# Mutating a minibinder against a Hyphomicrobiales bacteriophage protein

The binder covers a mostly helical surface on a bacteriophage protein from Hyphomicrobiales. Histidines, an asparagine and an arginine form a polar patch, while methionines, a tyrosine and small glycine and alanine residues offer room for nonpolar packing.

Target sequence: MSLDADEISKQISQKAAHIAGNAWNEMRQAATVEFEGLARRIVMLVEGYRNDEITKNMAQGHLANMRYHVIATIAMLTMMTQGTVEKIVNGALTVVRDAINKAAGFALLA

Starting binder, 84 residues: MLSEEIKKEFRDVFREVSDELDERISKGDEELFKEAFGDDGKPSEEKFRKYIFEEAKDRVKDEYKEQFEFLVKNIFVILKSPLQ

Folding the sequences together gives this model.
Amino acid sequence: MSLDADEISKQISQKAAHIAGNAWNEMRQAATVEFEGLARRIVMLVEGYRNDEITKNMAQGHLANMRYHVIATIAMLTMMTQGTVEKIVNGALTVVRDAINKAAGFALLA
Amino acid sequence: MLSEEIKKEFRDVFREVSDELDERISKGDEELFKEAFGDDGKPSEEKFRKYIFEEAKDRVKDEYKEQFEFLVKNIFVILKSPLQ
């Protein structure tokens, strides 16, 4: 099953809003932009791995890079602590974890 | 609290660092793998975070460096105000 970046972004944003509660108002604009970019990069990453363009270690490195960049960017733009933003972002990613890992054929997001 | 100009600067700098890291990962850069991966060959969260902030700090325009450094200190600690 192929991944849909728009659907992934929407699911991550919806879950992030639930986890963040009142904090969502402060982070929504920055988080929405970053989750749209994150979703597209994840789709490209999975396709690159499945096409033998990158290795598993490279794919894991790319995912770590983009995840921590999203967290850092949101935290800096909203002035929230990295720990708080990290909990929200990582928690939100769980809703798409199974779909991403199934499409990749290994536990890319684990 | 941040102006739109400062937000754009920080976002652009983080994006530049991210793009460079992606390129180095794709090339199998041995120095990056030593710096950012653990002994088990998996990404080290602590090392990636540190690398991203150190590289970004060097790229921020001089007029915004003080504010950037202040915010980075808030990100690594639990703070209620960015001006302490």
């Amino acid at each position: 099953m192929s991944l849909d970046a728009d659907e992934i972004s929407k699911q991550i944003s919806q879950k992030a809003a639930h986890i963040a509660g009142n904090a969502w108002n402060e982070m929504r604009q920055a988080a929405t932009v970053e989750f749209e970019g994150l979703a597209r990069r994840i789709v490209m990453l999975v396709e690159g791995y499945r096409n033998d363009e990158i290795t598993k270690n490279m794919a894991q490195g790319h995912l770590a890079n983009m995840r921590y960049h999203v967290i850092a960017t949101i935290a800096m733009l909203t002035m929230m602590t990295q720990g708080t933003v990290e909990k929200i972002v990582n928690g939100a990613l769980t809703v798409v974890r199974d779909a991403i890992n199934k499409a990749a054929g290994f536990a890319l997001l684990a | 609290m941040l102006s739109e100009e400062i937000k754009k600067e920080f976002r652009d700098v983080f994006r530049e660092v991210s793009d460079e890291l992606d390129e180095r990962i794709s090339k199998g850069d041995e120095e990056l793998f030593k710096e950012a991966f653990g002994d088990d060959g998996k990404p080290s969260e602590e090392k990636f975070r540190k690398y991203i902030f150190e590289e970004a700090k060097d790229r921020v325009k001089d007029e915004y460096k003080e504010q950037f450094e202040f915010l980075v200190k808030n990100i690594f600690v639990i703070l209620k105000s960015p001006l302490q």

All structures and binding outcomes here are computed, and none has been measured. Each design mutates the current lead, the best binder so far, beginning with the starting sequence. Mutations always refer to the binder, and target residues are marked as such.

## Design 1: K7Y/I25R

In binder helix 1, K7 rests on target L77, and I25 sits against target M58, G61 and H62. The design ranks far lower than the start. It has no reliable placement on the target, possibly because arginine brings charge and length to a site filled by a compact hydrophobe.

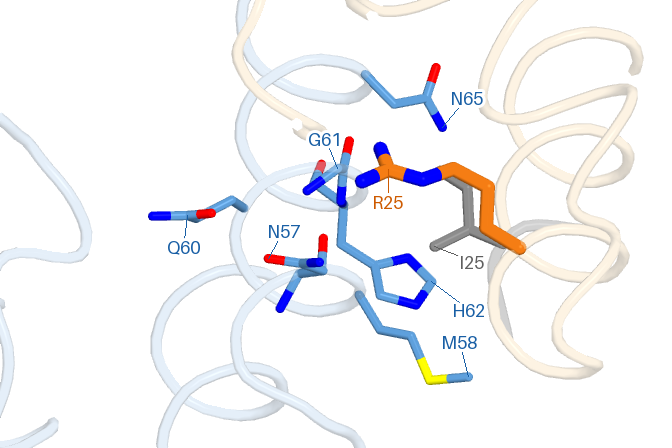
I25R overlaid on the earlier pose, with the old side chain gray, the new one orange and target residues, including M58, G61 and H62, blue. Only one of the repeated predictions is pictured each time, with dashes for its possible hydrogen bonds; the text follows the consensus of the predictions, so the two can differ.

## Design 2: V17I/S18L

Binder V17 has no steady contact, while its helix 1 neighbor S18 hydrogen bonds to target R41 and N65 and touches H69. Predicted affinity is much lower, and the binding mode is uncertain. Leucine lacks the hydroxyl and may crowd this polar patch.

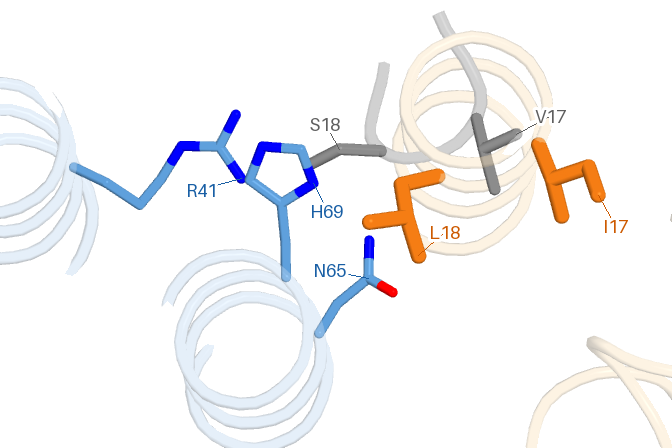
S18L and V17I near target R41, N65 and H69.

## Design 3: F14K/D22L/I78S

Binder F14 covers target A72 and M76. Binder D22 forms a salt bridge with target R41 and hydrogen bonds to H62 and N65; binder I78 has no lasting contact. This variant ranks far lower, with no dependable pose. Adding charge to a nonpolar contact and stripping it from a polar one could both contribute.

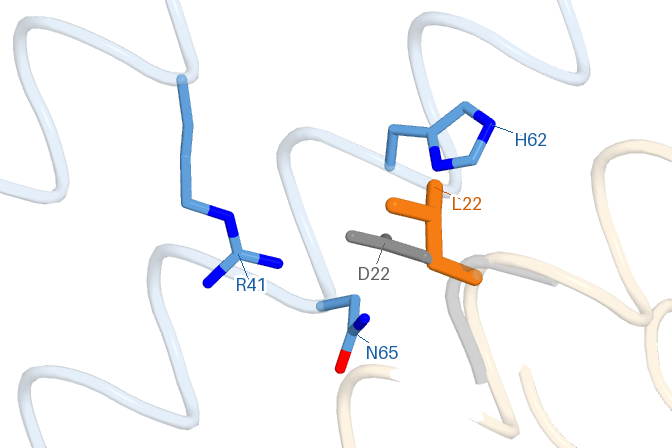
D22L overlaid on the earlier pose beside target R41, H62 and N65.

## Design 4: F37M/F48M/F76M

Binder loop residue F37 lies on target G61, F48 in binder helix 3 meets target A64 and N65, and binder F76 has no steady partner. The design ranks lower. Binder M48 contacts target A64 and Y68, but M37 only grazes target G61, and binder M76 stays unengaged. A flat ring may cover the glycine better than methionine does.

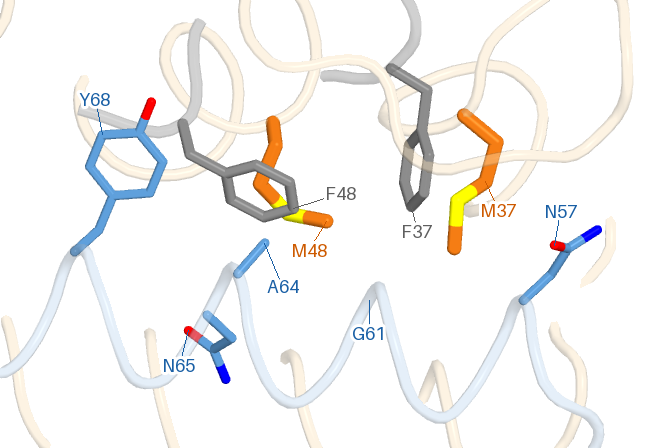
F48M and F37M with target G61, A64, N65 and Y68.

## Design 5: L2P/F48M/I52F

Binder L2 brushes target M76 and M79, while F48 contacts target A64 and N65, and binder I52 leans on target Y68. Predicted affinity is lower. Binder P2 meets target M79 and M48 keeps the old partners, but F52 moves to target H69. Giving up the tyrosine contact may be the cost.

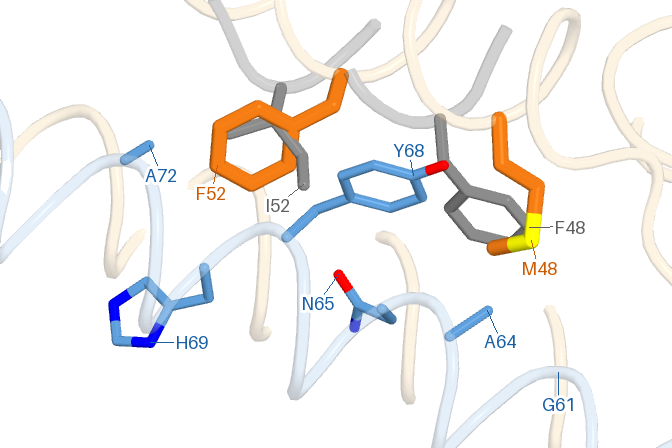
F48M and I52F near target A64, N65, Y68 and H69.

## Design 6: S18D/G41S

Binder S18 sits among target R41, N65 and H69, and binder loop residue G41 skims target N57. The pair ranks much lower and yields no trustworthy complex. Despite the nearby arginine, aspartate may fit the serine site poorly, or the loop may need glycine's flexibility.

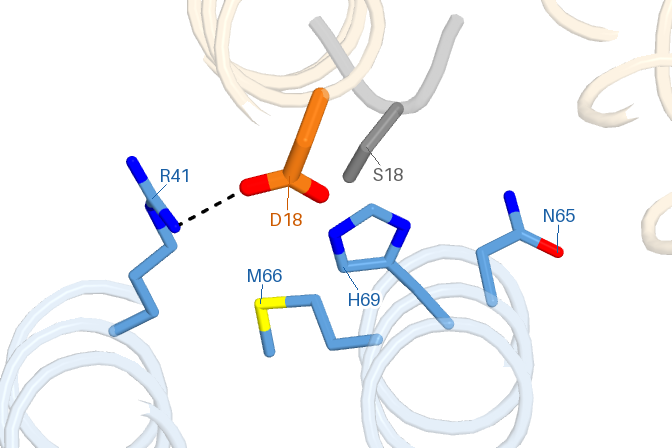
S18D among target R41, N65, M66 and H69.

## Design 7: M1S/S18V/S26K

Binder M1 lightly touches target M79, while binder S18 and S26 hydrogen bond to target R41 and H62, respectively. Predicted affinity is far lower. Binder V18 keeps the backbone hydrogen bond with target N65 and the contact with H69, but the bonds to target R41 and H62 disappear, a plausible cause. Binder S1 has no stable contact, and F53 leaves target A72.

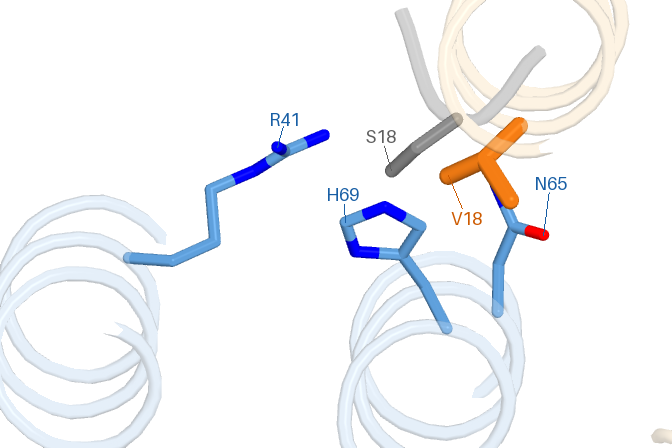
S18V beside target R41, N65 and H69.

## Design 8: P43S/I52T

Binder loop residue P43 rests against target Q60 and A64, and I52 against target Y68. The result ranks far below the start, with its pose unresolved. Both replacements are more polar, probably weakening the packing, and losing proline may loosen the loop.

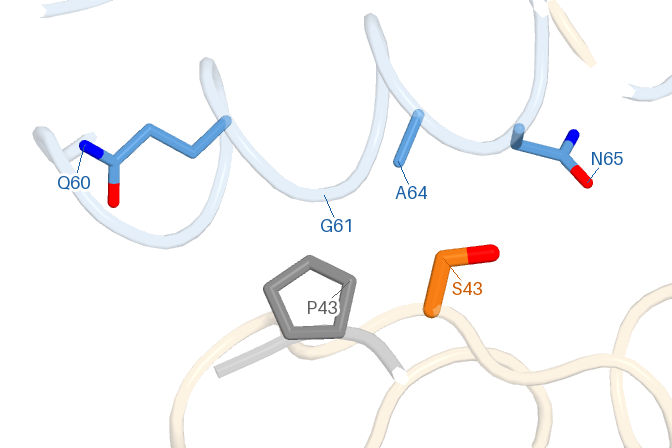
P43S near target Q60, G61 and A64.

## Design 9: K42H/E45Y/L71Y

Binder K42 grazes target Q60, and E45 pairs with target R67 and hydrogen bonds to Y68. In binder helix 4, L71 contacts target M76 and M79. This design ranks lower. The pose shifts: binder Y45 lies on target R67 and Y68 and bonds to E86, binder Y71 moves to target T81 and Q82, and H42 is unengaged. The gains apparently fail to offset losing the salt bridge and binder S18's contacts with target R41 and H69.

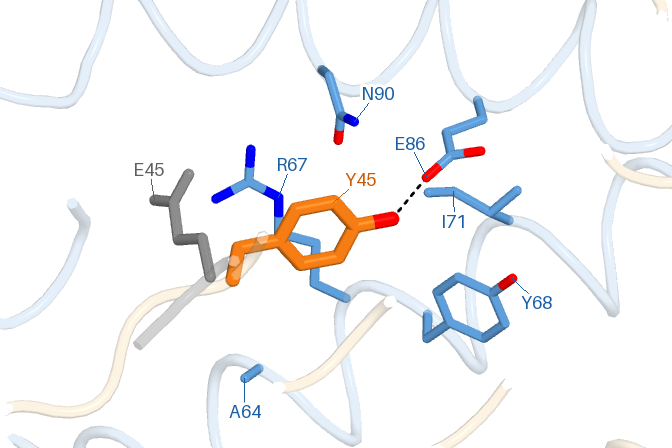
E45Y near target R67, Y68 and E86, with the old binder overlaid on the new pose.

## Design 10: F14K/L21G/N74Q

Binder F14 covers target A72 and M76, L21 touches target N65, and binder N74 has no steady contact. Predicted affinity is much lower, and no clear binding mode emerges. Lysine probably suits the nonpolar patch poorly, and glycine may destabilize helix 1.

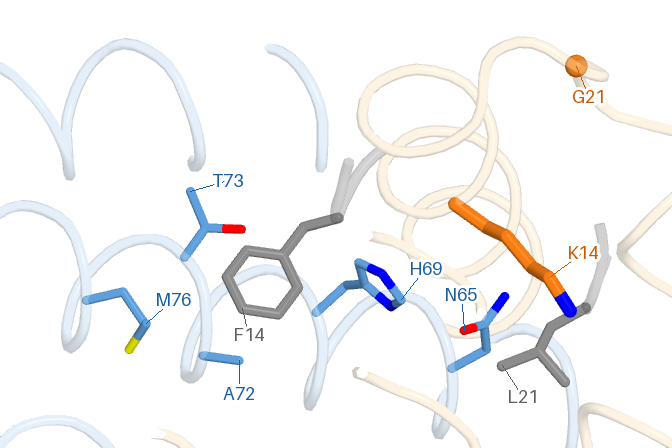
F14K and L21G overlaid on the earlier pose near target N65, A72 and M76.

## Design 11: F48M/K57Y

In binder helix 3, F48 contacts target A64 and N65, whereas binder K57 has no regular partner. The design ranks higher and becomes the current lead. Binder M48 keeps both contacts and adds target Y68, while Y57 stays off the interface. Elsewhere, binder R15 engages target H69, though some contacts lapse, including binder S18's bond to target R41 and the salt bridge to target R67. Flexible methionine may fit well, but F48M also appears in two lower-ranked designs and cannot take sole credit.

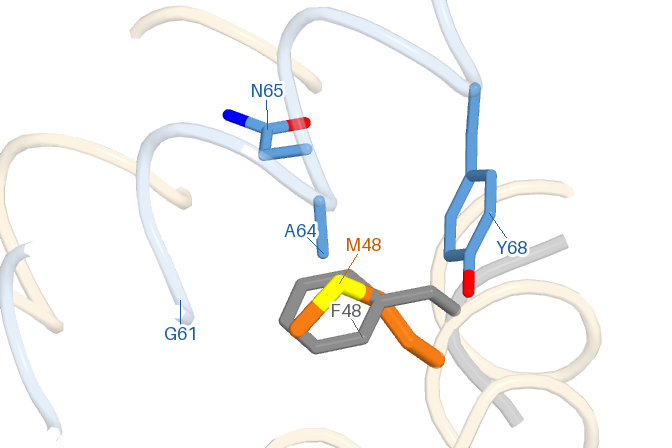
F48M with target G61, A64, N65 and Y68.

## Design 12: D19P/S26V

In binder helix 1, D19 just reaches target R41, and S26 hydrogen bonds to target H62. Against the new lead, this ranks far lower and cannot be placed reliably. Proline likely disrupts the helix, and valine has no hydroxyl to offer the histidine.

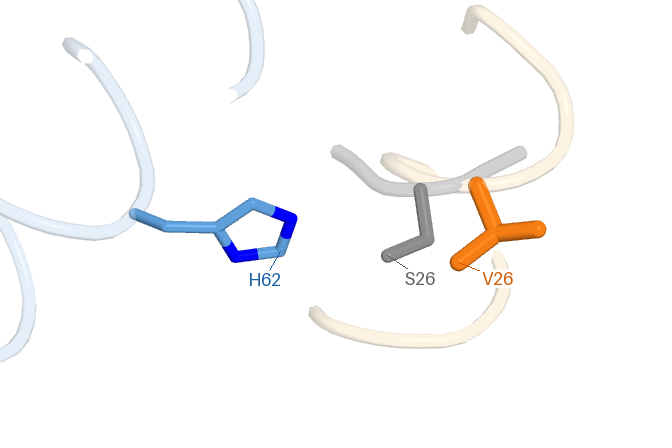
S26V overlaid on the earlier pose beside target H62.

## Design 13: R11E/D40F/M48R

Binder R11 now forms a salt bridge with target E34, and binder D40 has no steady contact. Binder M48 spans target A64, N65 and Y68. Predicted affinity falls sharply, leaving the pose in doubt. Repulsion between glutamates and burial of arginine are both plausible causes.

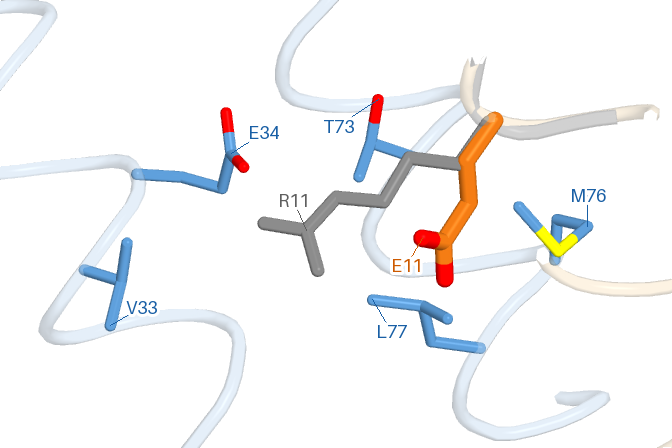
R11E overlaid on the earlier pose near target E34, T73 and L77.

## Design 14: R15A/F37N/F76Y

Binder R15 bonds to target H69, close to the like charge of target R41. Binder F37 and F76 rest on target G61 and A72, respectively. The variant ranks much lower, without a credible pose. Removing a hydrogen bond while making two nonpolar contacts more polar may explain it.

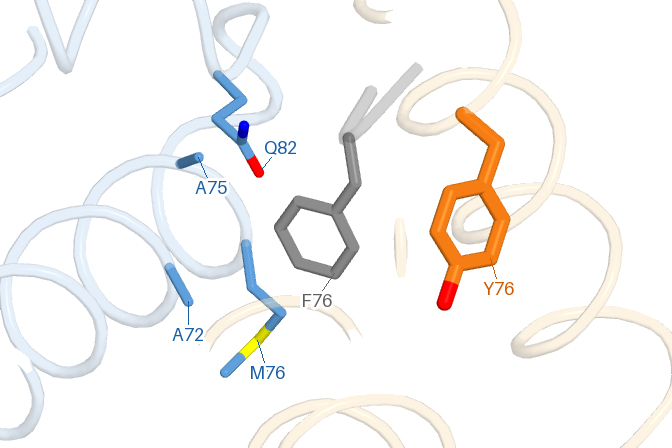
F76Y overlaid on the earlier pose with target A72, A75, M76 and Q82.

## Design 15: L2F/F53M/F76M

Binder L2 contacts target M76 and M79, F53 skims target Q82, and F76 sits on target A72. Predicted affinity is far higher, making this the current lead. Binder F2 keeps both partners, M53 reaches target Y68, and binder M76 spreads over target A72, A75, M76 and Q82. Binder F14 also regains target A72 and M76, although binder E45 and M48 leave target Y68. Fuller coverage of the nonpolar patch probably helps, but no single mutation is isolated.

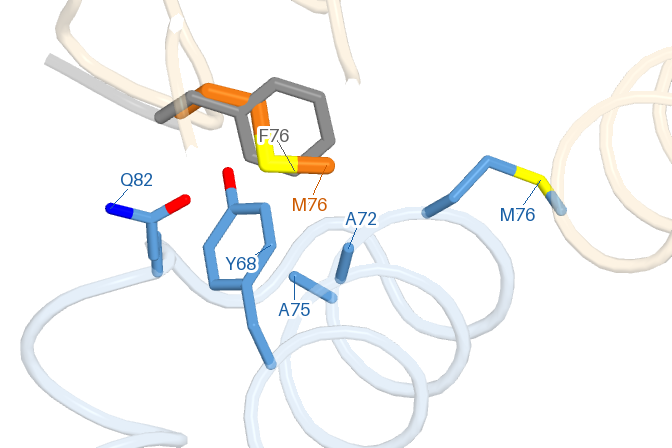
F76M among target Y68, A72, A75, M76 and Q82.

## Design 16: L21V/G28K/L71F

Binder L21 touches target N65, loop residue G28 brushes target M58, and L71 rests on target M76. The design ranks far lower. The pose shifts, none of the new side chains holds a contact, and binder M1 and K7 lose their packing. Replacing glycine may reshape the turn after helix 1.

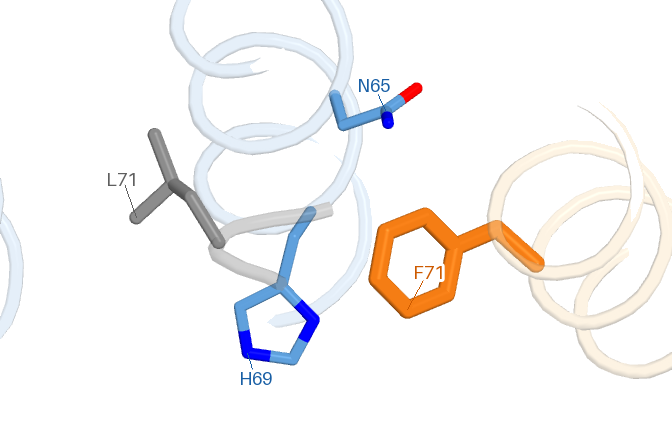
L71F with target N65 and H69, the old binder overlaid on the new pose.

## Design 17: L21V/G38K/L71F

Binder L21 and L71 again start on target N65 and M76, while binder loop residue G38 has no steady partner. This combination ranks higher and becomes the current lead. Binder V21 keeps target N65, F71 covers target A75 and M76, and binder K38 remains unengaged. Only the lysine's location differs from design 16, suggesting that G28K causes that drop. The gain here may come from the broader packing of binder F71.

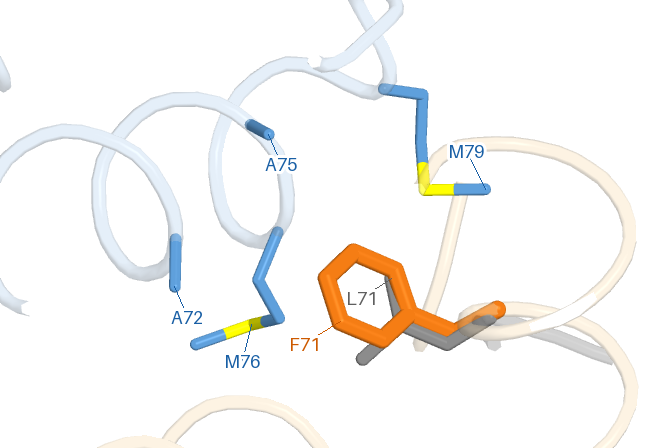
L71F against target A72, A75, M76 and M79.

## Design 18: G28V/E45Q

Binder G28 grazes target M58, and E45 forms a salt bridge with target R67 while lying near target E86, a like charge. Predicted affinity is much lower, with no settled pose. Glutamine cannot keep the salt bridge, and valine may strain the glycine turn.

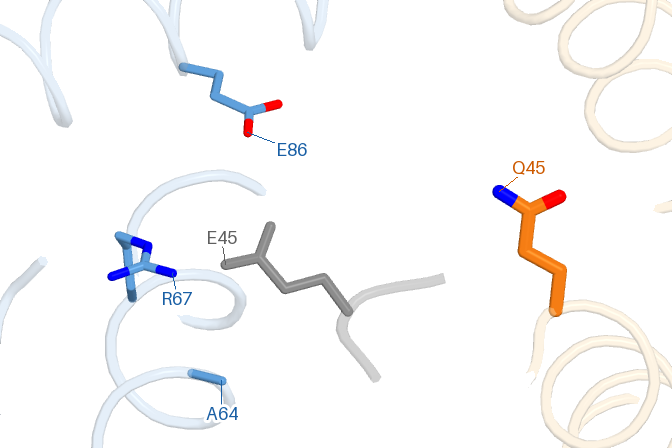
E45Q overlaid on the earlier pose near target A64, R67 and E86.

## Design 19: E45W/M76L

Binder E45 pairs with target R67, and binder M76 contacts target Y68, A72 and Q82. The design ranks far lower. Binder W45 lies against target R67, Y68 and I71 and bonds to E86, but the salt bridge is gone, and binder L76 retains only target Q82. These losses, with reduced packing near the binder's N terminus, seem to outweigh the added aromatic surface.

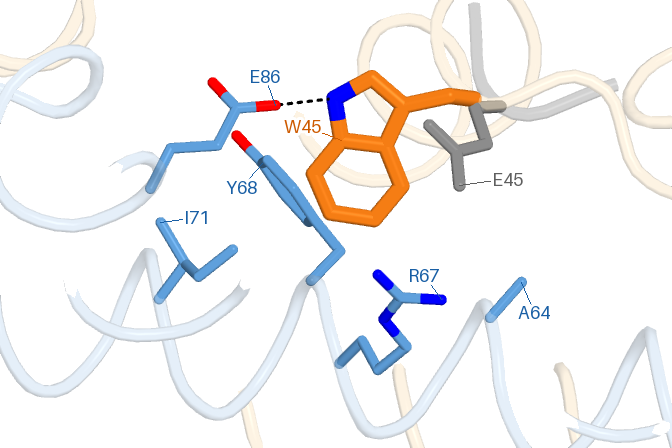
E45W with target R67, Y68, I71 and E86.

## The final binder

Design 17 is the best overall, with predicted affinity far higher than the start and a confidently modelled interface. It carries L2F/L21V/G38K/F48M/F53M/K57Y/L71F/F76M.

Final sequence: MFSEEIKKEFRDVFREVSDEVDERISKGDEELFKEAFKDDGKPSEEKMRKYIMEEAYDRVKDEYKEQFEFFVKNIMVILKSPLQ

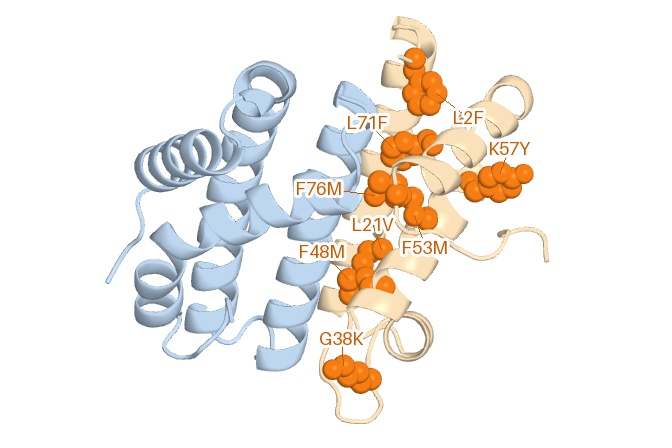
The final complex, with the target pale blue, the binder pale orange and side chains that differ from the start as orange spheres.

## What this target wants

Because every design combines mutations, preferences at single positions are inferences. The predictions favor broad hydrophobic coverage of target A72, A75, M76 and M79, supplied by binder F2, F10, F14, F71, I75 and M76. Binder I52 and M53 cover target Y68, while binder I25, F37, P43 and M48 surround target G61. Methionine appears useful at binder positions 48, 53 and 76, whereas position 37 seems to prefer its ring.

At the polar patch, the predictions favor a small serine at binder position 18, with binder D22 and S26 completing the hydrogen bonds to target H62 and N65. Complementary charges border the interface: binder R11, D19, E45 and R49 pair with target E34, R41, R67 and E86, respectively.

The predictions disfavor charged or polar replacements at nonpolar contacts, proline or glycine within helix 1, and the loss of binder S18, S26, G28 or E45. Extra packing appears most useful when it extends the hydrophobic surface and leaves the hydrogen bonds to target H62 and N65 in place.